Target, murein hydrolase activator EnvC family protein (bacterial; the sequence may be a single domain of it): GIDLTAFAGMTVHAAAPGRVLFAGTEPGRFGQLIVIDHGGGWATAYAYLGKVSVREGQQVARGADIARIGSSGEATRPTLHFELRKDNVP
Starting binder, a nanobody: QVQLVESGGGSVQPGESLRLSCQASGRDFSRFSFAWYRQAPGKQRELVARIGFFGDTSYGDSAWGRFTISRDNTRNTVYLQMTSLNVEDTAVYYCNGRGLNLSALSFTEDYWGRGTQVTVSS

In silico complex, binder last:
């Protein structure tokens, strides 16, 4: 994953079309968190968020507004934590 | 903890159909993707079919056009409908579930059933 320094309140956009698998609080490291399932074994995750604008089960288009930049979880300043994951399917 | 229990295996003749079921026990069934694998004697385990969190499917080469994977989130069950069976389909069929681990943001929670035998013979 990667951490991108940003300004609080900047808009976070979905990297690709998909359906929200998780939107809520991860109490350990990631704080406010969105995970989007894109199909074909692909998913993206967006952590350390401020306001979350989507809910579990919601369909999103590429570039849809899904959250605002915040400093939740382990972040100590406005930061977006981003991950792209693939199932380990042979 | 999640447990996966396969059922529906048995002996059939070539050309017949069979439906396998995989009952999942535990929480968060909707946050698992599932797959069916099979292993014939002397061969490596191979992917038969996969179904994602929201129902998207893909199939291994041996299953293409003959098998259908589905899931029923209200019954916590995954199915494999097999048609036009032939002798090469004889194997132990395993249900696999892979869950999202939110604290690690990974799909490392990997669960396997004990398998169900399918035998196709004339």
């Amino acid at each position: 994953g990667i951490d991108l320094t940003a300004f609080a309140g900047m808009t976070v956009h979905a990297a690709a079309p998909g359906r929200v698998l998780f939107a809520g609080t991860e109490p350990g490291r990631f704080g406010q968190l969105i995970v989007i399932d894109h199909g074909g074994g692909w998913a993206t995750a967006y952590a350390y968020l401020g306001k979350v604008s989507v809910r579990e089960g919601q369909q999103v288009a590429r570039g849809a507004d899904i959250a605002r930049i915040g400093s939740s979880g382990e972040a100590t300043r406005p930061t977006l934590h981003f991950e792209l994951r693939k199932d380990n399917v042979p | 903890q999640v447990q996966l229990v396969e059922s529906g295996g048995g002996s059939v003749q070539p050309g017949e159909s069979l439906r396998l079921s995989c009952q999942a026990s535990g929480r968060d069934f909707s946050r698992f993707s599932f797959a069916w694998y099979r292993q014939a004697p002397g061969k490596q385990r191979e992917l038969v079919a996969r179904i994602g969190f929201f129902g998207d499917t893909s199939y291994g080469d041996s299953a293409w056009g003959r098998f259908t994977i589905s899931r029923d989130n209200t019954r916590n069950t995954v199915y494999l409908q097999m048609t036009s069976l032939n002798v090469e389909d004889t194997a132990v069929y395993y249900c696999n579930g892979r869950g999202l681990n939110l604290s690690a943001l990974s799909f490392t929670e990997d669960y396997w059933g004990r398998g169900t035998q399918v035998t196709v013979s004339s």

Every structure and every binding effect described here is a computer prediction; none has been measured in a laboratory.

## Round 1: F53K and L100D

Two mutations go into the starting binder together, F53K in CDR2 and L100D in CDR3. Carrying both, the complex with the target is predicted to be far less stable than the running best, so the starting design stays in place.

Before the change, the binder's Phe53 lies against the target's Leu21 and Asp37, while its Leu100 rests on Leu21 and Val35. These target residues sit on strands, and Leu21 and Val35 offer a greasy surface. With Lys53 and Asp100 the model finds no dependable placement for the binder, so there are no new contacts to read. A likely reason is that two charged side chains replace two hydrophobic ones facing Leu21. The round cannot say which of them does more harm.

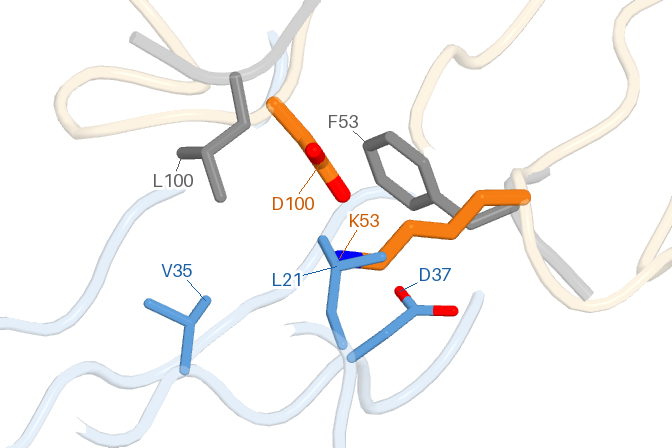
Close-up of F53K and L100D, with the variant laid onto the earlier design's pose, showing the old side chains in gray, the new ones in orange and the target's Leu21, Val35 and Asp37 in blue. The close-ups each come from a single predicted structure, whose polar contacts are dashed; the discussion ignores those that don't recur across predictions.

## Round 2: D56M and A104D

This round pairs D56M in CDR2 with A104D in CDR3. Predicted binding after the two mutations is weaker, and neither is kept.

In the running best, the binder's Asp56 has mixed surroundings. Its side chain hydrogen-bonds to the backbone of the target's Gly40, yet it also sits near Asp37, which carries the same negative charge. Ala104 makes only slight contact with the target's Arg85. The mutated complex has no reliable pose, so the fate of these contacts is unknown. Methionine does remove the charge that sits awkwardly near Asp37, but it cannot offer the same polar hydrogen bond to Gly40, which may be part of the cost. What Asp104 contributes cannot be separated out.

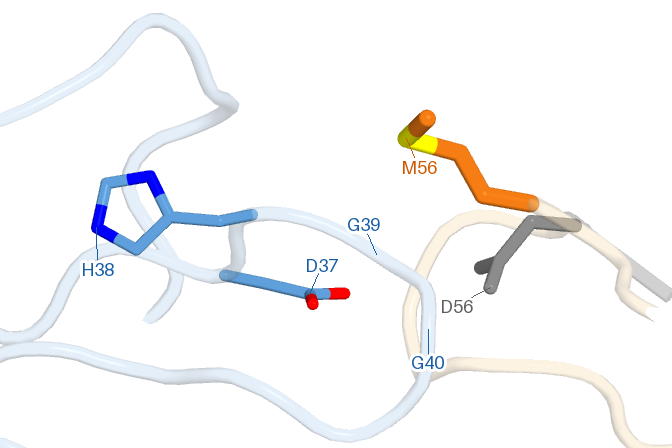
Close-up of D56M, with the target's Asp37, His38, Gly39 and Gly40 drawn.

## Round 3: F54K

A single mutation is tried here, F54K in CDR2. Should it be made, recognition of the target is predicted to deteriorate, and the running best is unchanged.

Phe54 of the binder has a broad footprint, touching the target's Arg19, Val20, Leu21 and Asp37. Once lysine takes its place, the model no longer settles on a trustworthy arrangement. Lysine could in principle be drawn to Asp37, but it gives up the aromatic ring that covers Val20 and Leu21, and it brings a positive charge close to Arg19. The loss of that hydrophobic cover is the probable reason for the decline.

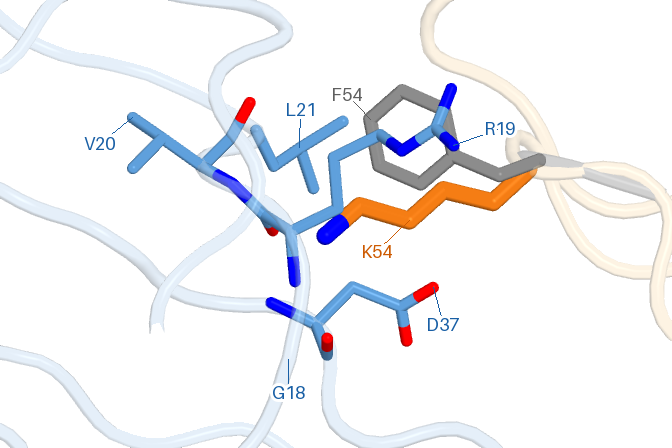
Close-up of F54K, with the variant laid onto the earlier design's pose and the target's Gly18, Arg19, Val20, Leu21 and Asp37 drawn.

## Round 4: F53I

The next mutation returns to CDR2 with a milder swap, F53I. Carrying it, the complex is predicted to be less stable than the running best, and phenylalanine stays at this position.

Phe53 covers the target's Leu21 and Asp37. Isoleucine is also hydrophobic, so this tests shape and size more than polarity. The model gives no dependable pose for Ile53, which leaves the new contacts unknown. Since greasiness is preserved, the smaller, non-aromatic side chain is the likelier weakness: it has less surface to lay over Leu21.

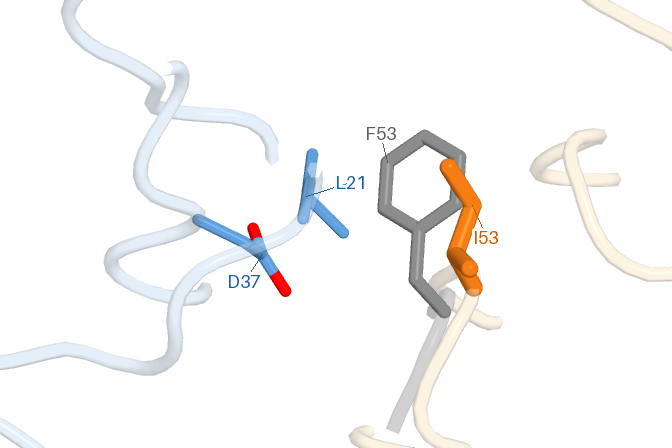
Close-up of F53I, with the target's Leu21 and Asp37 drawn.

## Round 5: A104P

Attention moves to CDR3, with A104P alone. Predicted binding after this mutation is weaker, and the binder keeps Ala104.

Ala104 makes only marginal contact with the target's Arg85, so little direct contact is at stake. The variant has no reliable pose, and the contacts do not explain the result. Proline restricts the backbone, so one possibility is that it disturbs the shape of the CDR3 loop, whose neighbouring residues do much of the touching.

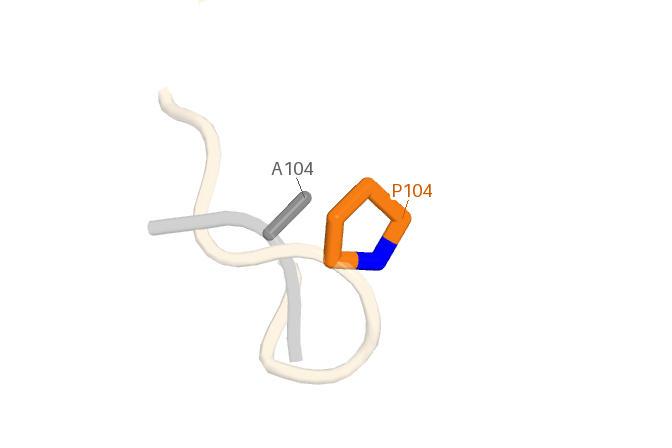
Close-up of A104P, where no target residue is close enough to be drawn.

## Round 6: D56E and R98K

Two conservative mutations are combined, D56E in CDR2 and R98K in CDR3. Should both be made, recognition of the target is predicted to continue about as before. With no clear gain, the running best stays as it is.

Glu56 remains close to the target's like-charged Asp37, and the side-chain hydrogen bond that Asp56 makes to the backbone of Gly40 disappears. At the other site, Arg98 only grazes the target's Asp87 and Asn88, whereas Lys98 lies more firmly against Asn88. Both mutations preserve charge, which fits the small net effect. A loss at one site may be offsetting a gain at the other, but the pair does not reveal this.

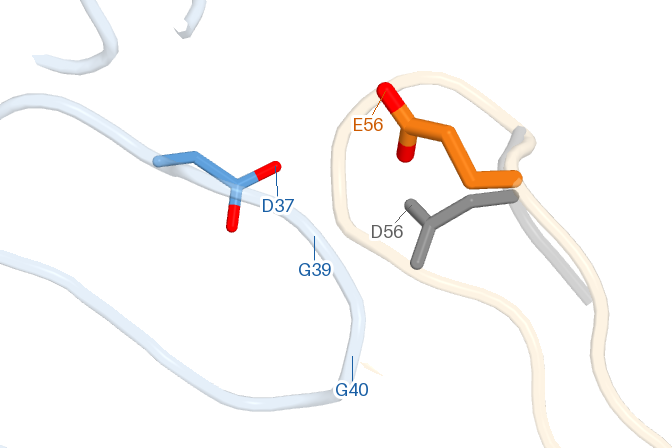
Close-up of D56E, with the target's Asp37, Gly39 and Gly40 drawn.

## Round 7: A104T

Position 104 in CDR3 is revisited with A104T. Carrying this mutation, the complex is predicted to be far more stable than the running best. A104T is carried forward.

The new side chain itself does little at the interface: Thr104 makes light contact with the target's Phe30 and Arg85, where Ala104 only brushes Arg85. The larger differences are nearby. The binder's Arg98 now lies against the target's Asp87 and forms a salt bridge with it, and Phe107 gains contact with Arg85, while Leu100 loses Leu21. The direct contacts of Thr104 do not account for so large a gain. The new pairing of opposite charges between Arg98 and Asp87 may contribute.

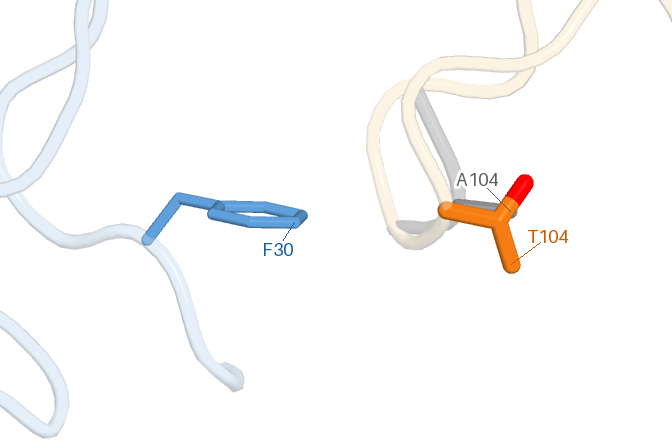
Close-up of A104T, with the target's Phe30 drawn.

## Round 8: S33I and L100F

The running best, now with Thr104, receives S33I in CDR1 and L100F in CDR3. Predicted binding after the two mutations is stronger, and both are carried forward.

Ser33 scarcely meets the target's Asp87, while Ile33 rests against it. Leu100 touches only Val35 in the running best; Phe100 reaches Leu21, Val35 and Arg85. Around them, the binder's Arg31 gains Leu21, Leu102 gains Leu33 and Ser106 gains Arg85. The side chain of Asp56 loses its hydrogen bond to the Gly40 backbone, evidently without spoiling the overall result. The larger aromatic surface at position 100 is a reasonable explanation, though the pair does not show how much belongs to Ile33.

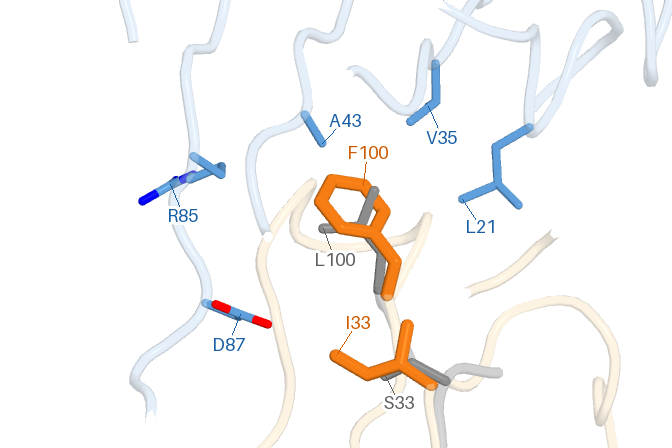
Close-up of L100F and S33I, with the target's Leu21, Val35, Ala43, Arg85 and Asp87 drawn.

## Round 9: R50Y and F107Y

Two tyrosines are introduced, R50Y in CDR2 and F107Y in CDR3. Should both be made, recognition of the target is predicted to deteriorate, so Arg50 and Phe107 remain.

Tyr50 keeps the contact that Arg50 has with the target's Val89 and adds Pro90, which the binder's framework Leu47 also reaches. At position 107 the exchange is less even. Phe107 covers Arg85, Lys86 and Asp87, whereas Tyr107 touches only Asp87, with a hydrogen bond to Asp37 and another from its own backbone to Asp87. Leu102 also loses Leu33. The new hydrogen bonds probably do not repay the lost contact area, although the two mutations cannot be judged apart.

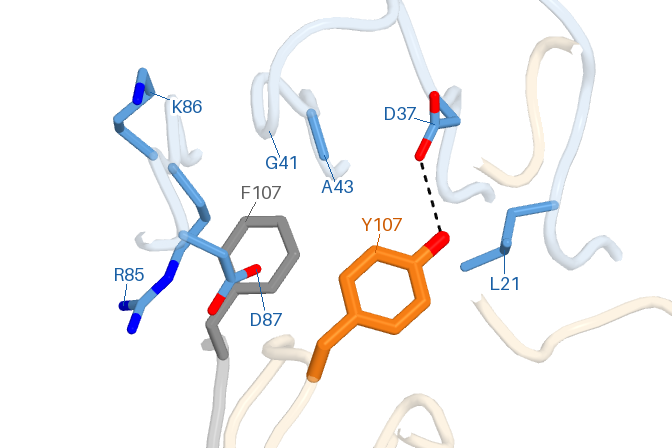
Close-up of F107Y, with the target's Leu21, Asp37, Gly41, Ala43, Arg85, Lys86 and Asp87 drawn.

## Round 10: F100Y and D110Q

Both mutations lie in CDR3: F100Y and D110Q. Carrying them, the complex is predicted to be about as stable as the running best, which therefore stands.

Tyr100 keeps Leu21 and Val35 but gives up Arg85. Asp110 has only a faint contact with the target's Pro90, and Gln110 has no steady one. Elsewhere, Arg98 loses its contact and salt bridge with Asp87, and Leu102 loses Leu33. So many losses might suggest a decline, and the contacts do not explain why none is predicted. Tyrosine does retain an aromatic ring over Leu21 and Val35, which may help to hold the level.

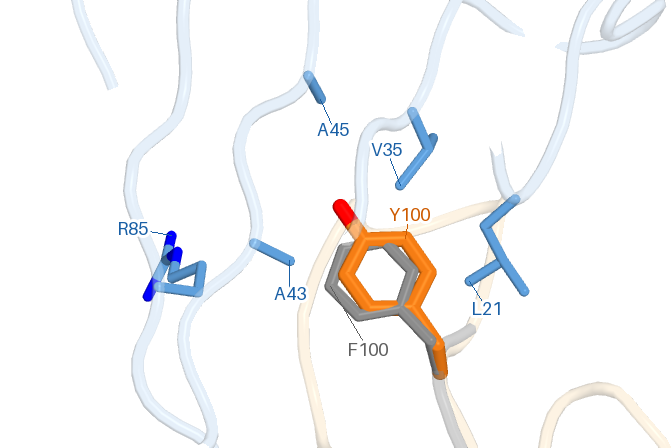
Close-up of F100Y, with the target's Leu21, Val35, Ala43, Ala45 and Arg85 drawn.

## Round 11: L105D and F107W

This round combines L105D and F107W, again in CDR3. Predicted binding after the pair is far weaker, and neither mutation is kept.

Leu105 is deeply involved in the interface. Its side chain meets the target's Phe30, Leu33, Ala45 and Glu83, and its backbone hydrogen-bonds to Arg85. Phe107 lies against Arg85, Lys86 and Asp87. With the mutations in place there is no dependable pose. Asp105 puts a negative charge among hydrophobic residues and near Glu83, which likely explains much of the damage. The effect of Trp107 stays hidden behind it.

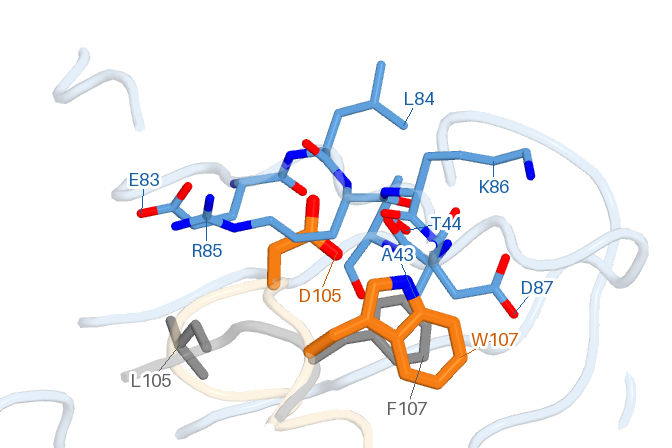
Close-up of L105D and F107W, with the variant laid onto the earlier design's pose and the target's Ala43, Thr44, Glu83, Leu84, Arg85, Lys86, Asp87 and Asn88 drawn.

## Round 12: F100P

F100P is tested by itself. Should it be made, recognition of the target is predicted to deteriorate greatly, and Phe100 remains in the running best.

Phe100 spans the target's Leu21, Val35 and Arg85. The proline variant has no trustworthy pose, so its contacts cannot be listed. Proline lacks the aromatic ring and has a smaller side chain, which probably leaves this patch poorly covered; its rigid backbone may add to the problem.

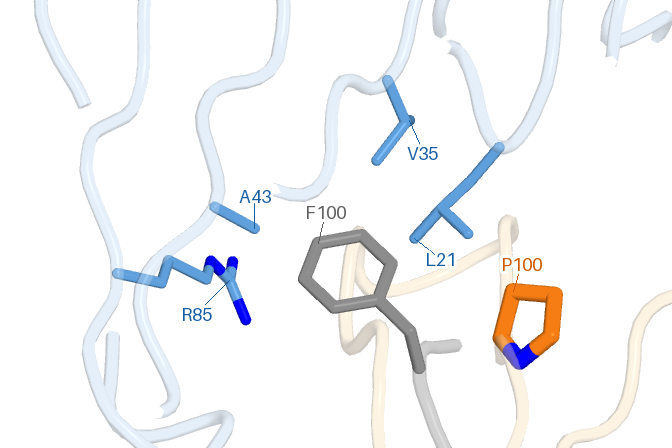
Close-up of F100P, with the target's Leu21, Val35, Ala43 and Arg85 drawn.

## Round 13: R31Y and T104R

R31Y in CDR1 is joined by T104R in CDR3. Carrying both, the complex is predicted to be far less stable than the running best, so Arg31 and Thr104 are retained.

The mutated residues themselves seem little changed. Tyr31 still covers the target's Leu21, as Arg31 does, and Arg104 still skims Phe30 and Arg85, as Thr104 does. The differences appear at their neighbours: Arg98 gains contact with Asn88 but loses its salt bridge with Asp87, and Leu102 loses Leu33. One plausible strain is Arg104 facing the target's Arg85, since the two carry like charges. The listed contacts alone do not explain so large a drop.

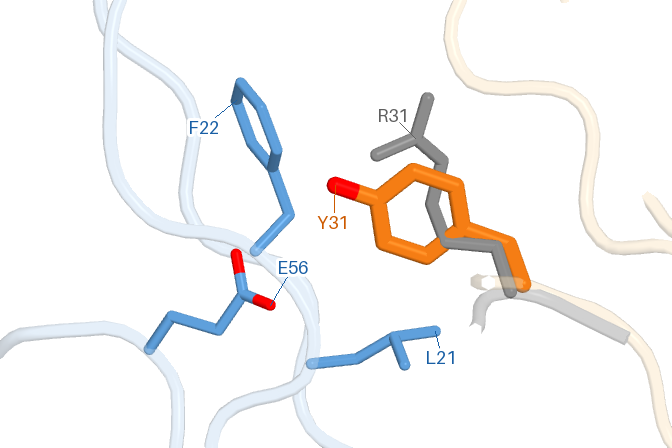
Close-up of R31Y, with the target's Leu21, Phe22 and Glu56 drawn.

## Round 14: R98P and S106P

Two prolines enter CDR3, R98P and S106P. Predicted binding after the change is far weaker, and the running best is untouched.

Arg98 has a salt bridge and close contact with the target's Asp87, and its side chain hydrogen-bonds to the backbone of Asn88. Ser106 rests against Arg85. No reliable pose emerges for the variant. Pro98 cannot supply the positive charge that pairs with Asp87, a likely part of the loss, but the share due to Pro106 is unknown.

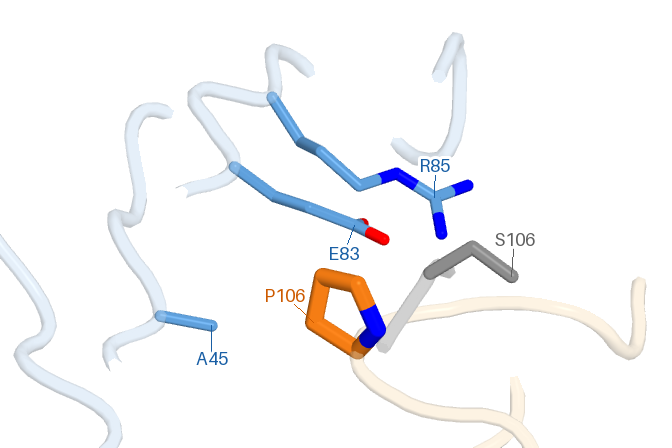
Close-up of S106P, with the target's Ala45, Glu83 and Arg85 drawn.

## Round 15: F54L and S106E

F54L in CDR2 is paired with S106E in CDR3. Should both be made, recognition of the target is predicted to deteriorate greatly, and neither is carried forward.

The modelled contacts pull in opposite directions. Glu106 forms a salt bridge with the target's Arg85, where Ser106 has only simple contact. Leu54, however, touches Arg19 alone, having lost the hold that Phe54 has on Val20, Leu21 and Asp37. Arg31 also loses Leu21, and Arg98 loses its contact and salt bridge with Asp87. The new charge pair apparently does not compensate for the hydrophobic cover given up at position 54, though the two mutations are not isolated.

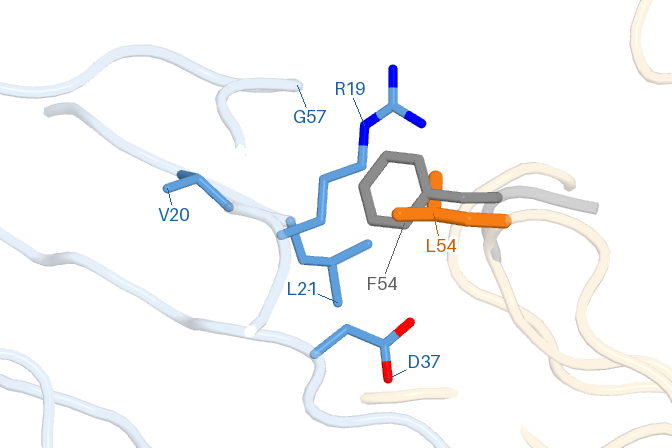
Close-up of F54L, with the target's Arg19, Val20, Leu21, Asp37 and Gly57 drawn.

## Round 16: S30K and D110S

S30K in CDR1 and D110S in CDR3 are made together. Carrying them, the complex is predicted to be more stable than the running best, and both are carried forward.

Ser30 only skims the target's Leu21 and Glu56, while Lys30 forms a salt bridge with Glu56, a loop residue. Ser110 keeps the same faint contact with Pro90 that Asp110 has, and the binder's framework Trp112 now rests on Pro90 too. The opposite charges of Lys30 and Glu56 offer the clearest explanation, but any benefit from Ser110 is not separated from it.

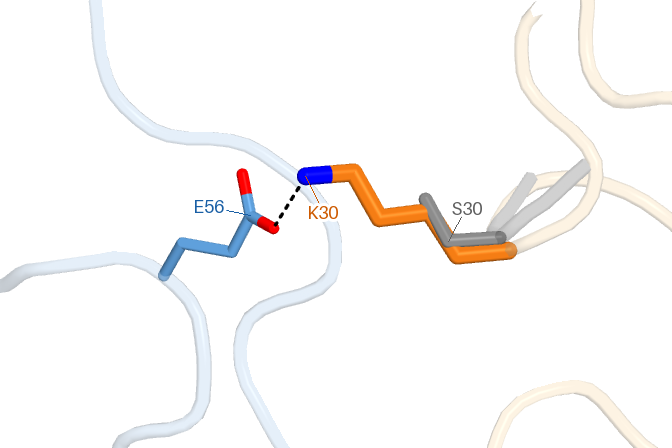
Close-up of S30K, with the target's Glu56 drawn.

## Where the design stands

The last running best is the best design overall, and is predicted to bind far better than the starting one. It carries S30K, S33I, L100F, A104T and D110S.

Final binder: QVQLVESGGGSVQPGESLRLSCQASGRDFKRFIFAWYRQAPGKQRELVARIGFFGDTSYGDSAWGRFTISRDNTRNTVYLQMTSLNVEDTAVYYCNGRGFNLSTLSFTESYWGRGTQVTVSS

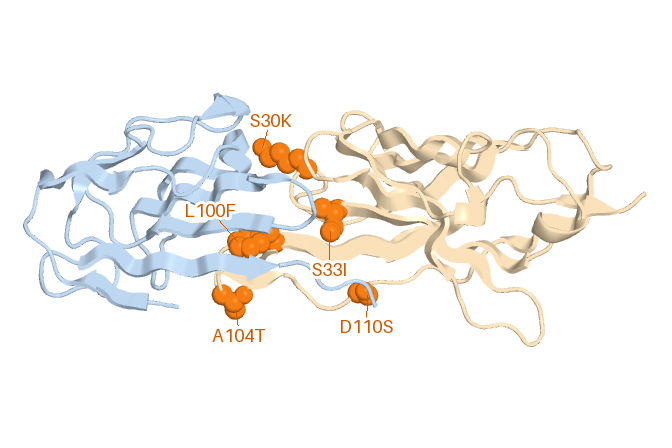
The whole final complex, with the target in pale blue, the binder in pale orange and the side chains that differ from the start shown as orange spheres.

## What this target wants from a binder

The predictions favor a hydrophobic, largely aromatic centre with well-placed charges around it. In CDR2, Phe53 and Phe54 cover the target's Leu21 and its surroundings. Isoleucine at 53 and lysine at 54 each weaken predicted binding on their own, so keeping both phenylalanines is the safer choice.

In CDR3, position 100 suits a large aromatic side chain beside Val35. Phenylalanine arrives in a favorable pair, tyrosine holds level in another, and proline alone is strongly unfavorable. Leu105 fills a mostly greasy site around Phe30, Leu33 and Ala45, where aspartate appears in a badly weakened pair. Phe107 is best left alone, since tyrosine and tryptophan both come in losing pairs, though neither is tested by itself.

Position 104 prefers threonine. Proline is worse than alanine there, and aspartate and arginine occur only in unfavorable pairs. The reason for threonine's large advantage remains uncertain.

At the edges, charge should complement the target: Lys30 toward Glu56, and Arg98 toward Asp87. The second pairing helps less certainly, because one variant loses it and still holds level. Asp56 sits near like-charged Asp37, yet methionine there fares worse in a pair and glutamate about the same, so no better choice has emerged.

The main things to avoid are charges placed in the hydrophobic centre, smaller side chains where phenylalanine spreads over Leu21, and prolines within CDR3.